# Minibinder design against nuclear receptor 2C2-associated protein

The binder covers a surface made mostly of loops on nuclear receptor 2C2-associated protein from the obscura subgroup. Acidic, polar and hydrophobic side chains lie there alongside a pair of glycines, and a helix and a strand each add a tyrosine.

Target sequence, possibly a single domain: MNVLTNVKFTCRVSSVLNKDVKQYGKQYMFDQNDDTSWSSDEGTPQWIIMTLDEPQTVTGLSLQFQGGFSGQQFTALVYSHSREGEPTYQETFYPEDINSPQRFYFKDASLTKSCSKIKLVFESMSDLFGRIIVYNFQILS

Starting 64-residue binder: MSRREIYFNKALKYARREVRRLRREGASDEEIARFLRRRRHPLYVAGALSLEDIEEVVEEALSE

Predicted structure:
Amino acid sequence: MNVLTNVKFTCRVSSVLNKDVKQYGKQYMFDQNDDTSWSSDEGTPQWIIMTLDEPQTVTGLSLQFQGGFSGQQFTALVYSHSREGEPTYQETFYPEDINSPQRFYFKDASLTKSCSKIKLVFESMSDLFGRIIVYNFQILS
Amino acid sequence: MSRREIYFNKALKYARREVRRLRREGASDEEIARFLRRRRHPLYVAGALSLEDIEEVVEEALSE
């Protein structure tokens, strides 16, 4: 179940292609539209920060990339508090470079039962220039 | 090699992979073309490939 349908949240991203948020902004990860996406600018790392208005029990993530612009490796940092501090859990994932949605489940979900913030850090991309394109992003309970 | 050529070759490599997968799943070439065309916007909105480029990618991927 996607927790983002049941809680208010804010989202910040590392960059947007040509700073054109109207065409390529973060909002397109959440609009359920296969024709729109968040498209980053060039560079490494790229990142997504989600802040949830109320703590949620989370067990994983779902990400849908454009093949050729996928994150090849990312670390998920899970926080029980949205303020500054250490994550309560972190785990590194290695997505496939495909267009289909991919699900990533935390190995130790006992440490992610009260999530107020998640940061995804994409350390490498399949794109030579370090761009990432994400059609859909969900946080799973 | 130009940025356009880099992105064209990438799109073609990816499309060929999808064609092979969808044929294994029993899709017709018409069904596959329709699927690939639904995905065309993200590549050209990245500013490197035109709609005409995407159509060429689809045709080339299906020709193999």
């Amino acid at each position: 179940m996607n927790v983002l349908t049941n809680v208010k949240f804010t989202c910040r991203v590392s960059s947007v292609l040509n700073k054109d948020v109207k065409q390529y902004g973060k909002q397109y990860m959440f609009d359920q539209n296969d024709d729109t996406s968040w498209s980053s600018d060039e560079g490494t790392p790229q990142w997504i920060i989600m802040t949830l208005d109320e703590p949620q029990t989370v067990t994983g993530l779902s990400l849908q990339f454009q093949g050729g612009f996928s994150g090849q490796q990312f670390t998920a940092l899970v926080y029980s508090h949205s303020r500054e501090g250490e994550p309560t859990y972190q785990e590194t994932f290695y997505p496939e470079d495909i267009n289909s949605p991919q699900r990533f489940y935390f190995k130790d979900a006992s440490l992610t039962k009260s999530c107020s913030k998640i940061k995804l850090v994409f350390e490498s991309m399949s794109d030579l220039f370090g761009r990432i394109i994400v059609y859909n992003f969900q946080i799973l309970s | 090699m130009s940025r356009r050529e880099i992105y064209f070759n990438k799109a073609l490599k990816y499309a060929r992979r999808e064609v092979r997968r969808l044929r294994r799943e029993g899709a017709s070439d018409e069904e596959i073309a329709r699927f690939l065309r639904r995905r065309r916007h993200p590549l050209y909105v990245a500013g490197a490939l035109s709609l005409e480029d995407i159509e060429e990618v689809v045709e080339e991927a299906l020709s193999e």

Every structure and outcome here is computed, and none rests on a binding measurement. Each candidate is made from the current lead and compared with it, and only a favorable candidate passes its mutations on.

## 1. p.Pro42Phe

In binder helix 2, p.Pro42Phe is computed to be favorable and gives the new lead. The starting design has no reliable placement on the target, and binder Phe42 makes no consistent contact here, so contacts do not explain the gain. Removing a proline may steady the helix.

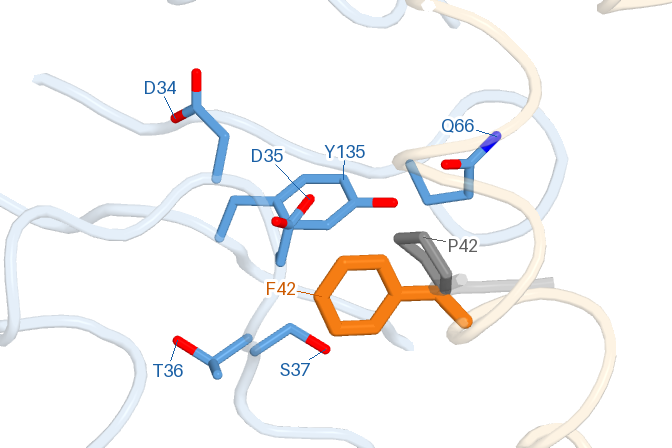
The p.Pro42Phe site, with the old side chain gray, the new one orange, and target residues including Asp35, Gln66 and Tyr135 blue. The close-ups each come from a single predicted structure, whose polar contacts are dashed; the text follows the consensus of the predictions, so the two can differ.

## 2. p.Ile6Glu + p.Glu18Asp + p.Arg40Tyr

Together, p.Ile6Glu + p.Glu18Asp + p.Arg40Tyr are computed to be strongly favorable, and all are kept. In helix 1, Glu6 rests against target Leu128 as well as Phe129, and Asp18 turns a glancing contact with target Asn99 into a hydrogen bond. In helix 2, Tyr40 now grazes target Gln66.

The binder also shifts: its Tyr7 hydrogen-bonds to target Glu42, its Phe42 meets target Leu17, and its Arg3 approaches the like charge of target Arg131. No single mutation can take the credit.

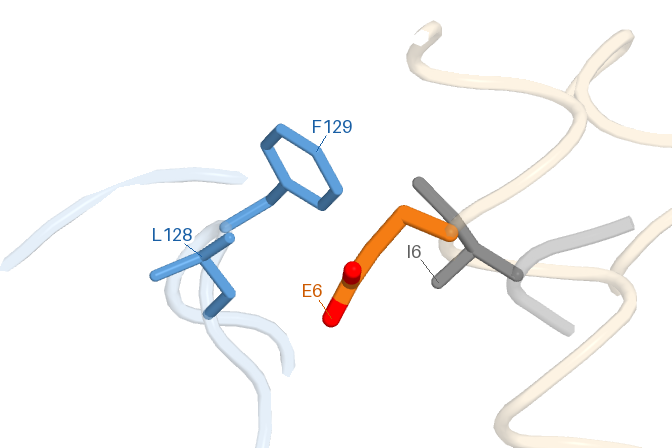
The p.Ile6Glu site with target Leu128 and Phe129.

## 3. p.Glu6Leu + p.Lys10Arg + p.Arg38Lys

The set p.Glu6Leu + p.Lys10Arg + p.Arg38Lys is computed to be unfavorable. Binder positions 6 and 38 keep their partners. In helix 1, Lys10 lies against target Gly68 and Phe69, hydrogen-bonds to the Gly68 backbone and forms a salt bridge with Asp127. Arginine trades all this for a hydrogen bond to the target Ser126 backbone, perhaps because its broader tip fits poorly.

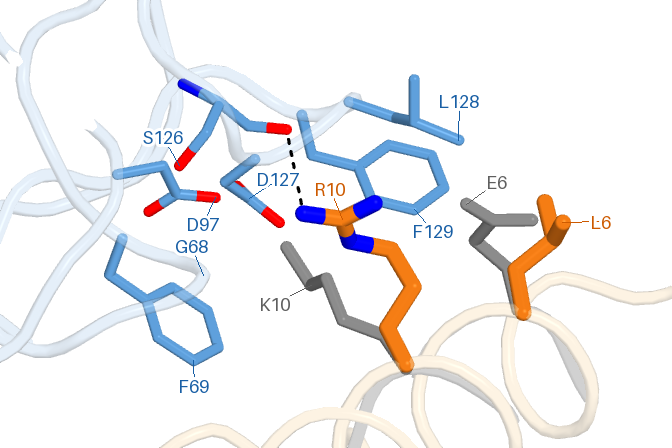
The p.Lys10Arg and p.Glu6Leu sites with target Gly68, Phe69 and Ser126 through Phe129.

## 4. p.Tyr7Trp + p.Tyr14Phe + p.Arg38His

With p.Tyr7Trp + p.Tyr14Phe + p.Arg38His, the result is computed to be strongly unfavorable, and the binder has no dependable placement. In the current lead, Tyr7 of helix 1 hydrogen-bonds to target Glu42 and Arg131, Tyr14 does so to target Asp97, and Arg38 pairs with target Asp35. Both hydroxyls and a full positive charge go at once, so their effects cannot be separated.

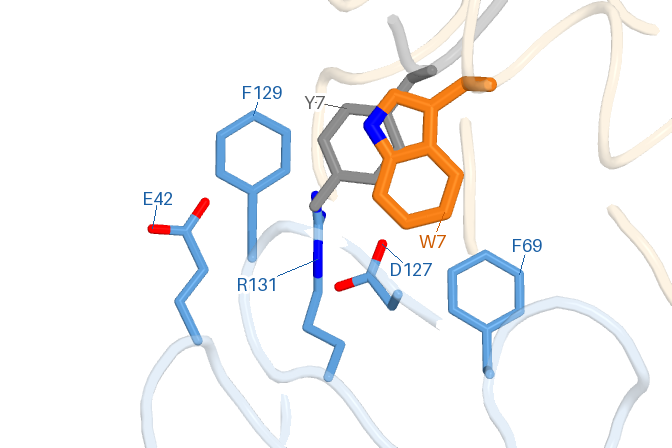
The p.Tyr7Trp site among target Glu42, Phe69, Asp127, Phe129 and Arg131.

## 5. p.Tyr7Trp + p.Arg17Tyr + p.Arg39Tyr

Combining p.Tyr7Trp + p.Arg17Tyr + p.Arg39Tyr is also computed to be highly unfavorable, again leaving the binder's position unresolved. The replaced arginines hydrogen-bond to the target's Asp97 backbone and Tyr135. Binder Trp7, shared with candidate 4, may be too bulky for the space among target Phe69, Phe129 and Arg131, but it is not tested alone.

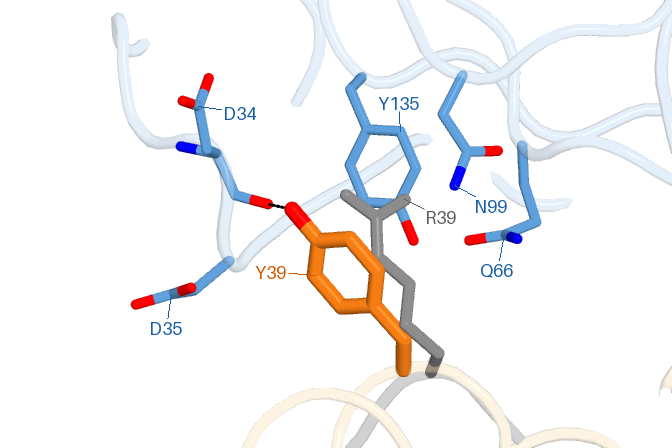
The p.Arg39Tyr site with target Asp34, Asp35, Gln66, Asn99 and Tyr135.

## 6. p.Arg38Lys

Alone, p.Arg38Lys in helix 2 is computed to be neutral. Lysine preserves the salt bridge to target Asp35, so either positive side chain seems to serve. This points to the other mutations as the cause of candidate 3's loss.

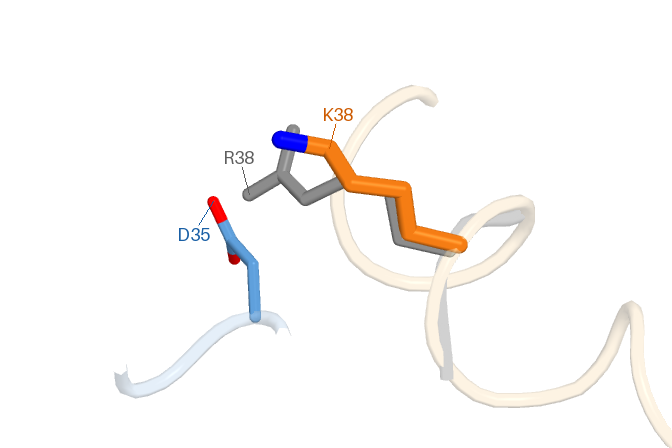
The p.Arg38Lys site beside target Asp35.

## 7. p.Lys10Leu + p.Arg21His + p.Arg38Gln

The candidate carrying p.Lys10Leu + p.Arg21His + p.Arg38Gln is computed to be unfavorable. Binder Leu10 still touches target Phe69 but cannot make lysine's polar bonds. Binder Gln38 exchanges the salt bridge with target Asp35 for a hydrogen bond to its backbone, and His21 in helix 1 loses a faint contact with target Asn99. The missing charge pairs are a plausible cause.

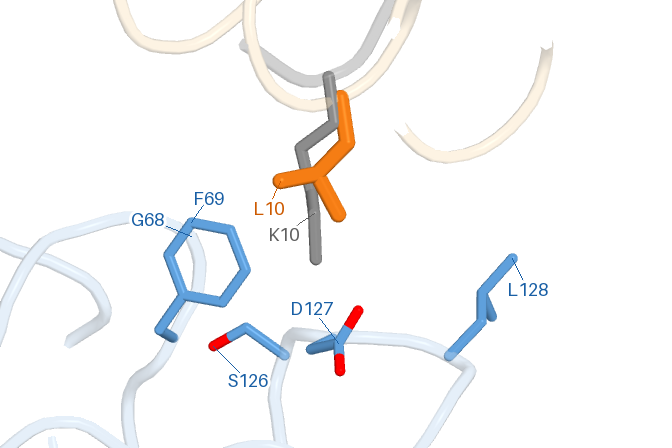
The p.Lys10Leu site with target Gly68, Phe69 and Asp127.

## 8. p.Phe42Lys

The mutation p.Phe42Lys is computed to be markedly unfavorable. In the current lead, the ring sits against target Leu17, Tyr24, Phe69 and Ile133. Lysine keeps Tyr24 and Ile133 and adds a hydrogen bond to target Tyr135, which probably cannot repay the cost of placing a charge on a hydrophobic patch and covering less of it.

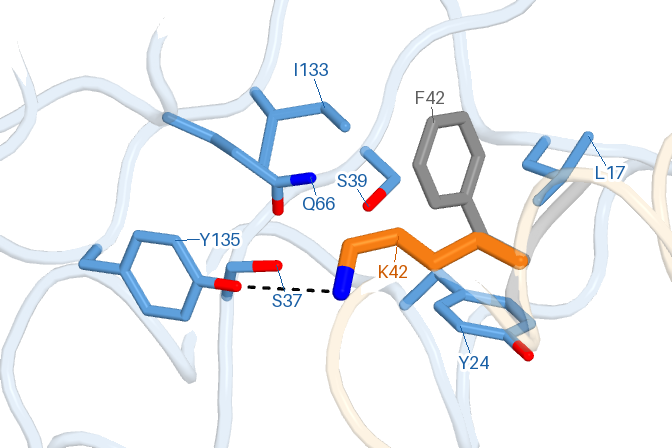
The p.Phe42Lys site with target Leu17, Tyr24, Ile133 and Tyr135.

## 9. p.Arg39Ile

Also in helix 2, p.Arg39Ile is computed to be strongly unfavorable. Binder Arg39 lies along target Gln66 and Tyr135, hydrogen-bonding to both, in Gln66's case through its own backbone. Isoleucine retains only the packing against Gln66, suggesting that a short, branched, nonpolar side chain cannot span this site.

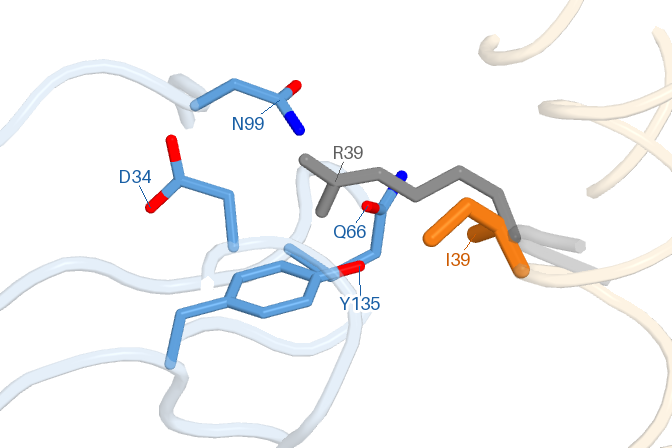
The p.Arg39Ile site with target Gln66, Asn99 and Tyr135.

## 10. p.Arg17Met

In helix 1, p.Arg17Met is computed to be unfavorable by a wide margin. Binder Arg17 donates a hydrogen bond to the target Asp97 backbone, whereas methionine finds no lasting partner. Binder Tyr7 also swaps its bonds to target Glu42 and Arg131 for one to Asp127, so the cost may extend beyond the mutated site.

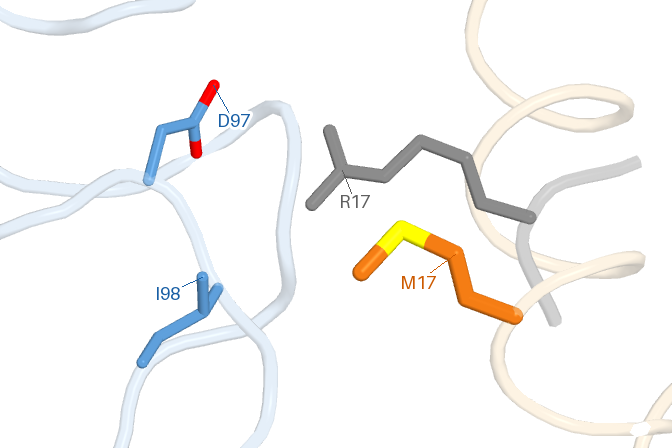
The p.Arg17Met site with target Asp97 and Ile98.

## 11. p.Tyr40Arg

Restoring the starting residue with p.Tyr40Arg is computed to make no clear difference. Only a light touch on target Gln66 disappears, which suggests that binder Tyr40 contributes little to candidate 2's gain.

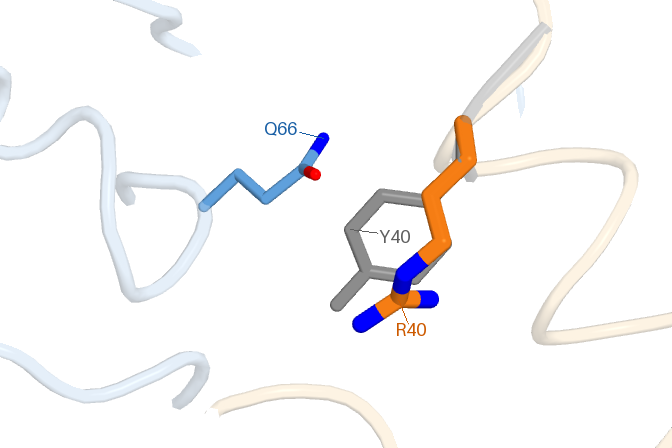
The p.Tyr40Arg site beside target Gln66.

## 12. p.Glu6Lys

The charge reversal p.Glu6Lys is computed to be neutral. Both side chains lean on target Leu128 and Phe129, presumably through their hydrocarbon stems, so the sign of the charge seems unimportant.

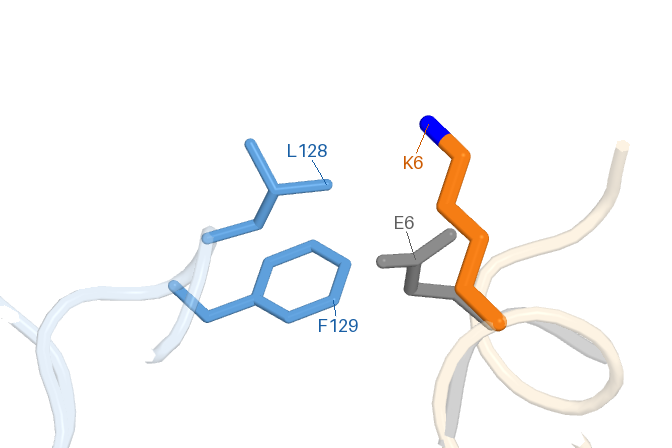
The p.Glu6Lys site with target Leu128 and Phe129.

## 13. p.Ala48Glu

In a binder loop, p.Ala48Glu is computed to be favorable, and this candidate becomes the current lead. Alanine has no regular partner, while glutamate reaches target Arg131 and forms a salt bridge that apparently outweighs the nearby negative charge of target Glu42. Binder Tyr7 also moves a hydrogen bond from target Glu42 to Asp127.

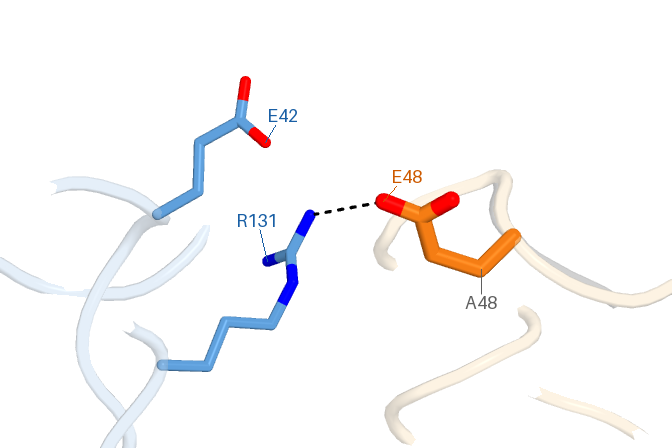
The p.Ala48Glu site with target Glu42 and Arg131.

## 14. p.Arg3Ser

Early in helix 1, p.Arg3Ser is computed to be highly unfavorable. Binder Arg3 forms a salt bridge with target Glu42 and rests on Phe129, and serine reaches neither. Those contacts appear to be worth more than any repulsion from target Arg131.

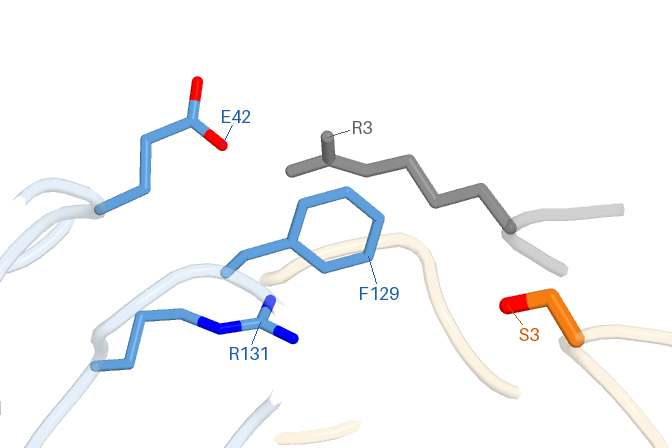
The p.Arg3Ser site with target Glu42, Phe129 and Arg131.

## 15. p.Tyr14His + p.Leu43Val + p.Glu48Met

Jointly, p.Tyr14His + p.Leu43Val + p.Glu48Met are computed to be strongly unfavorable. Binder His14 keeps tyrosine's contacts with target Gly67, Gly68 and Asp97 and adds a bond to the Gly68 backbone. However, the shorter Val43 in helix 2 loses target Phe69, and binder Met48 touches target Phe69 and Arg131 without a salt bridge. These losses may explain the result, though none is isolated.

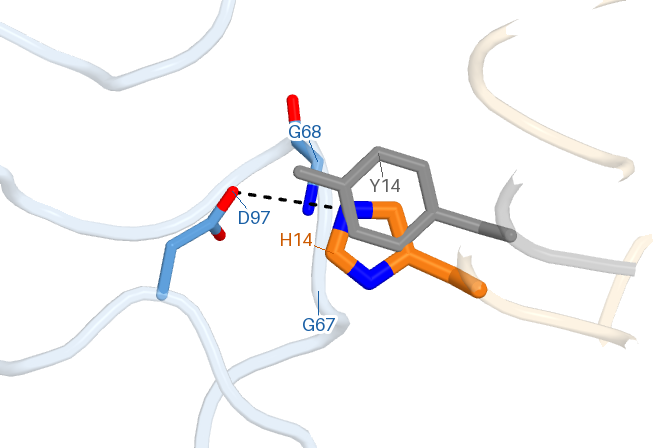
The p.Tyr14His site with target Gly67, Gly68 and Asp97.

## 16. p.Glu6Ala + p.Arg39Tyr + p.Ala46Ser

The net effect of p.Glu6Ala + p.Arg39Tyr + p.Ala46Ser is computed to be neutral. Binder Ala6 lets go of target Leu128, and Ser46 in helix 2 stays as peripheral as alanine. Binder Tyr39 reproduces arginine's contacts in the current lead with target Gln66, Asn99 and Tyr135. Reach and a polar tip may therefore matter more than charge here, which adds to the suspicion of Trp7 in candidate 5.

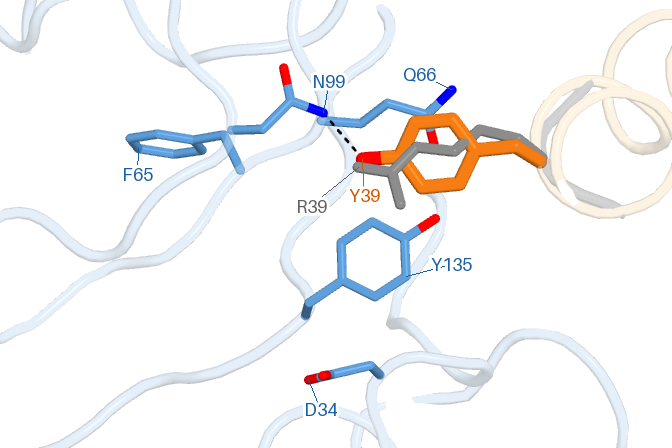
The p.Arg39Tyr site with target Phe65, Gln66, Asn99 and Tyr135.

## 17. p.Arg38Lys

Repeated on the current lead, p.Arg38Lys is again computed to be neutral. The salt bridge to target Asp35 persists, and the lead is unchanged.

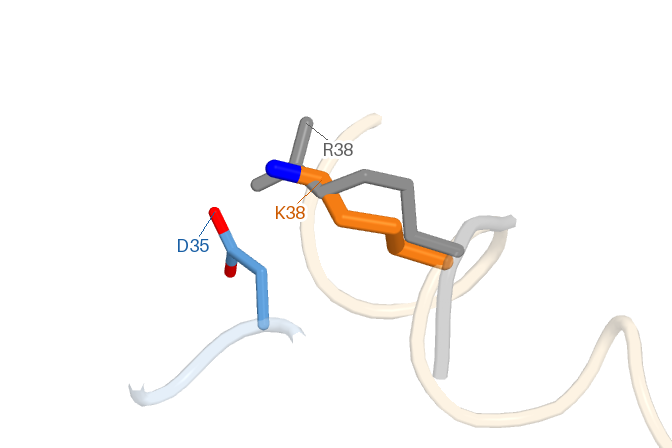
The p.Arg38Lys site with target Asp35.

## What the predictions favor

Candidate 13 is the best design overall, computed to be far more favorable than the start, with a confidently predicted interface. It carries p.Ile6Glu + p.Glu18Asp + p.Arg40Tyr + p.Pro42Phe + p.Ala48Glu.

Final sequence: MSRREEYFNKALKYARRDVRRLRREGASDEEIARFLRRRYHFLYVAGELSLEDIEEVVEEALSE

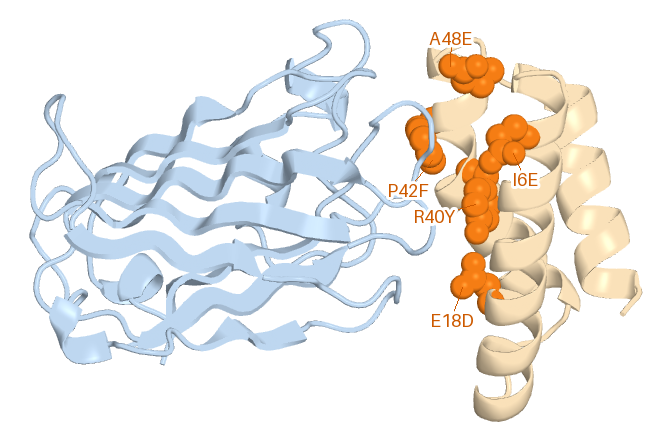
The whole final complex, with the target pale blue, the binder pale orange and side chains that differ from the start as orange spheres.

On binder helix 1, the predictions favor side chains that both pack and make polar bonds: Arg3 at target Glu42 and Phe129, and Lys10 at target Gly68, Phe69 and Asp127. Binder Tyr7, by target Phe69 and Arg131, and Tyr14, over the target glycines and Asp97, fit this pattern, though neither is mutated alone. Binder Arg17 is favored over methionine, even though it is not among the final design's steady contacts.

On helix 2, they favor Phe42 on the hydrophobic patch, probably Leu43 against target Phe69, a positive residue at 38 facing target Asp35, and a long, polar-tipped residue at 39 along target Gln66 and Tyr135. In the binder loop, they favor Glu48 opposite target Arg131. Binder positions 6 and 40 tolerate change.

The predictions argue against serine at binder position 3, isoleucine at 39 and lysine at 42. Less directly, they also disfavor tryptophan at 7 and arginine or leucine at 10.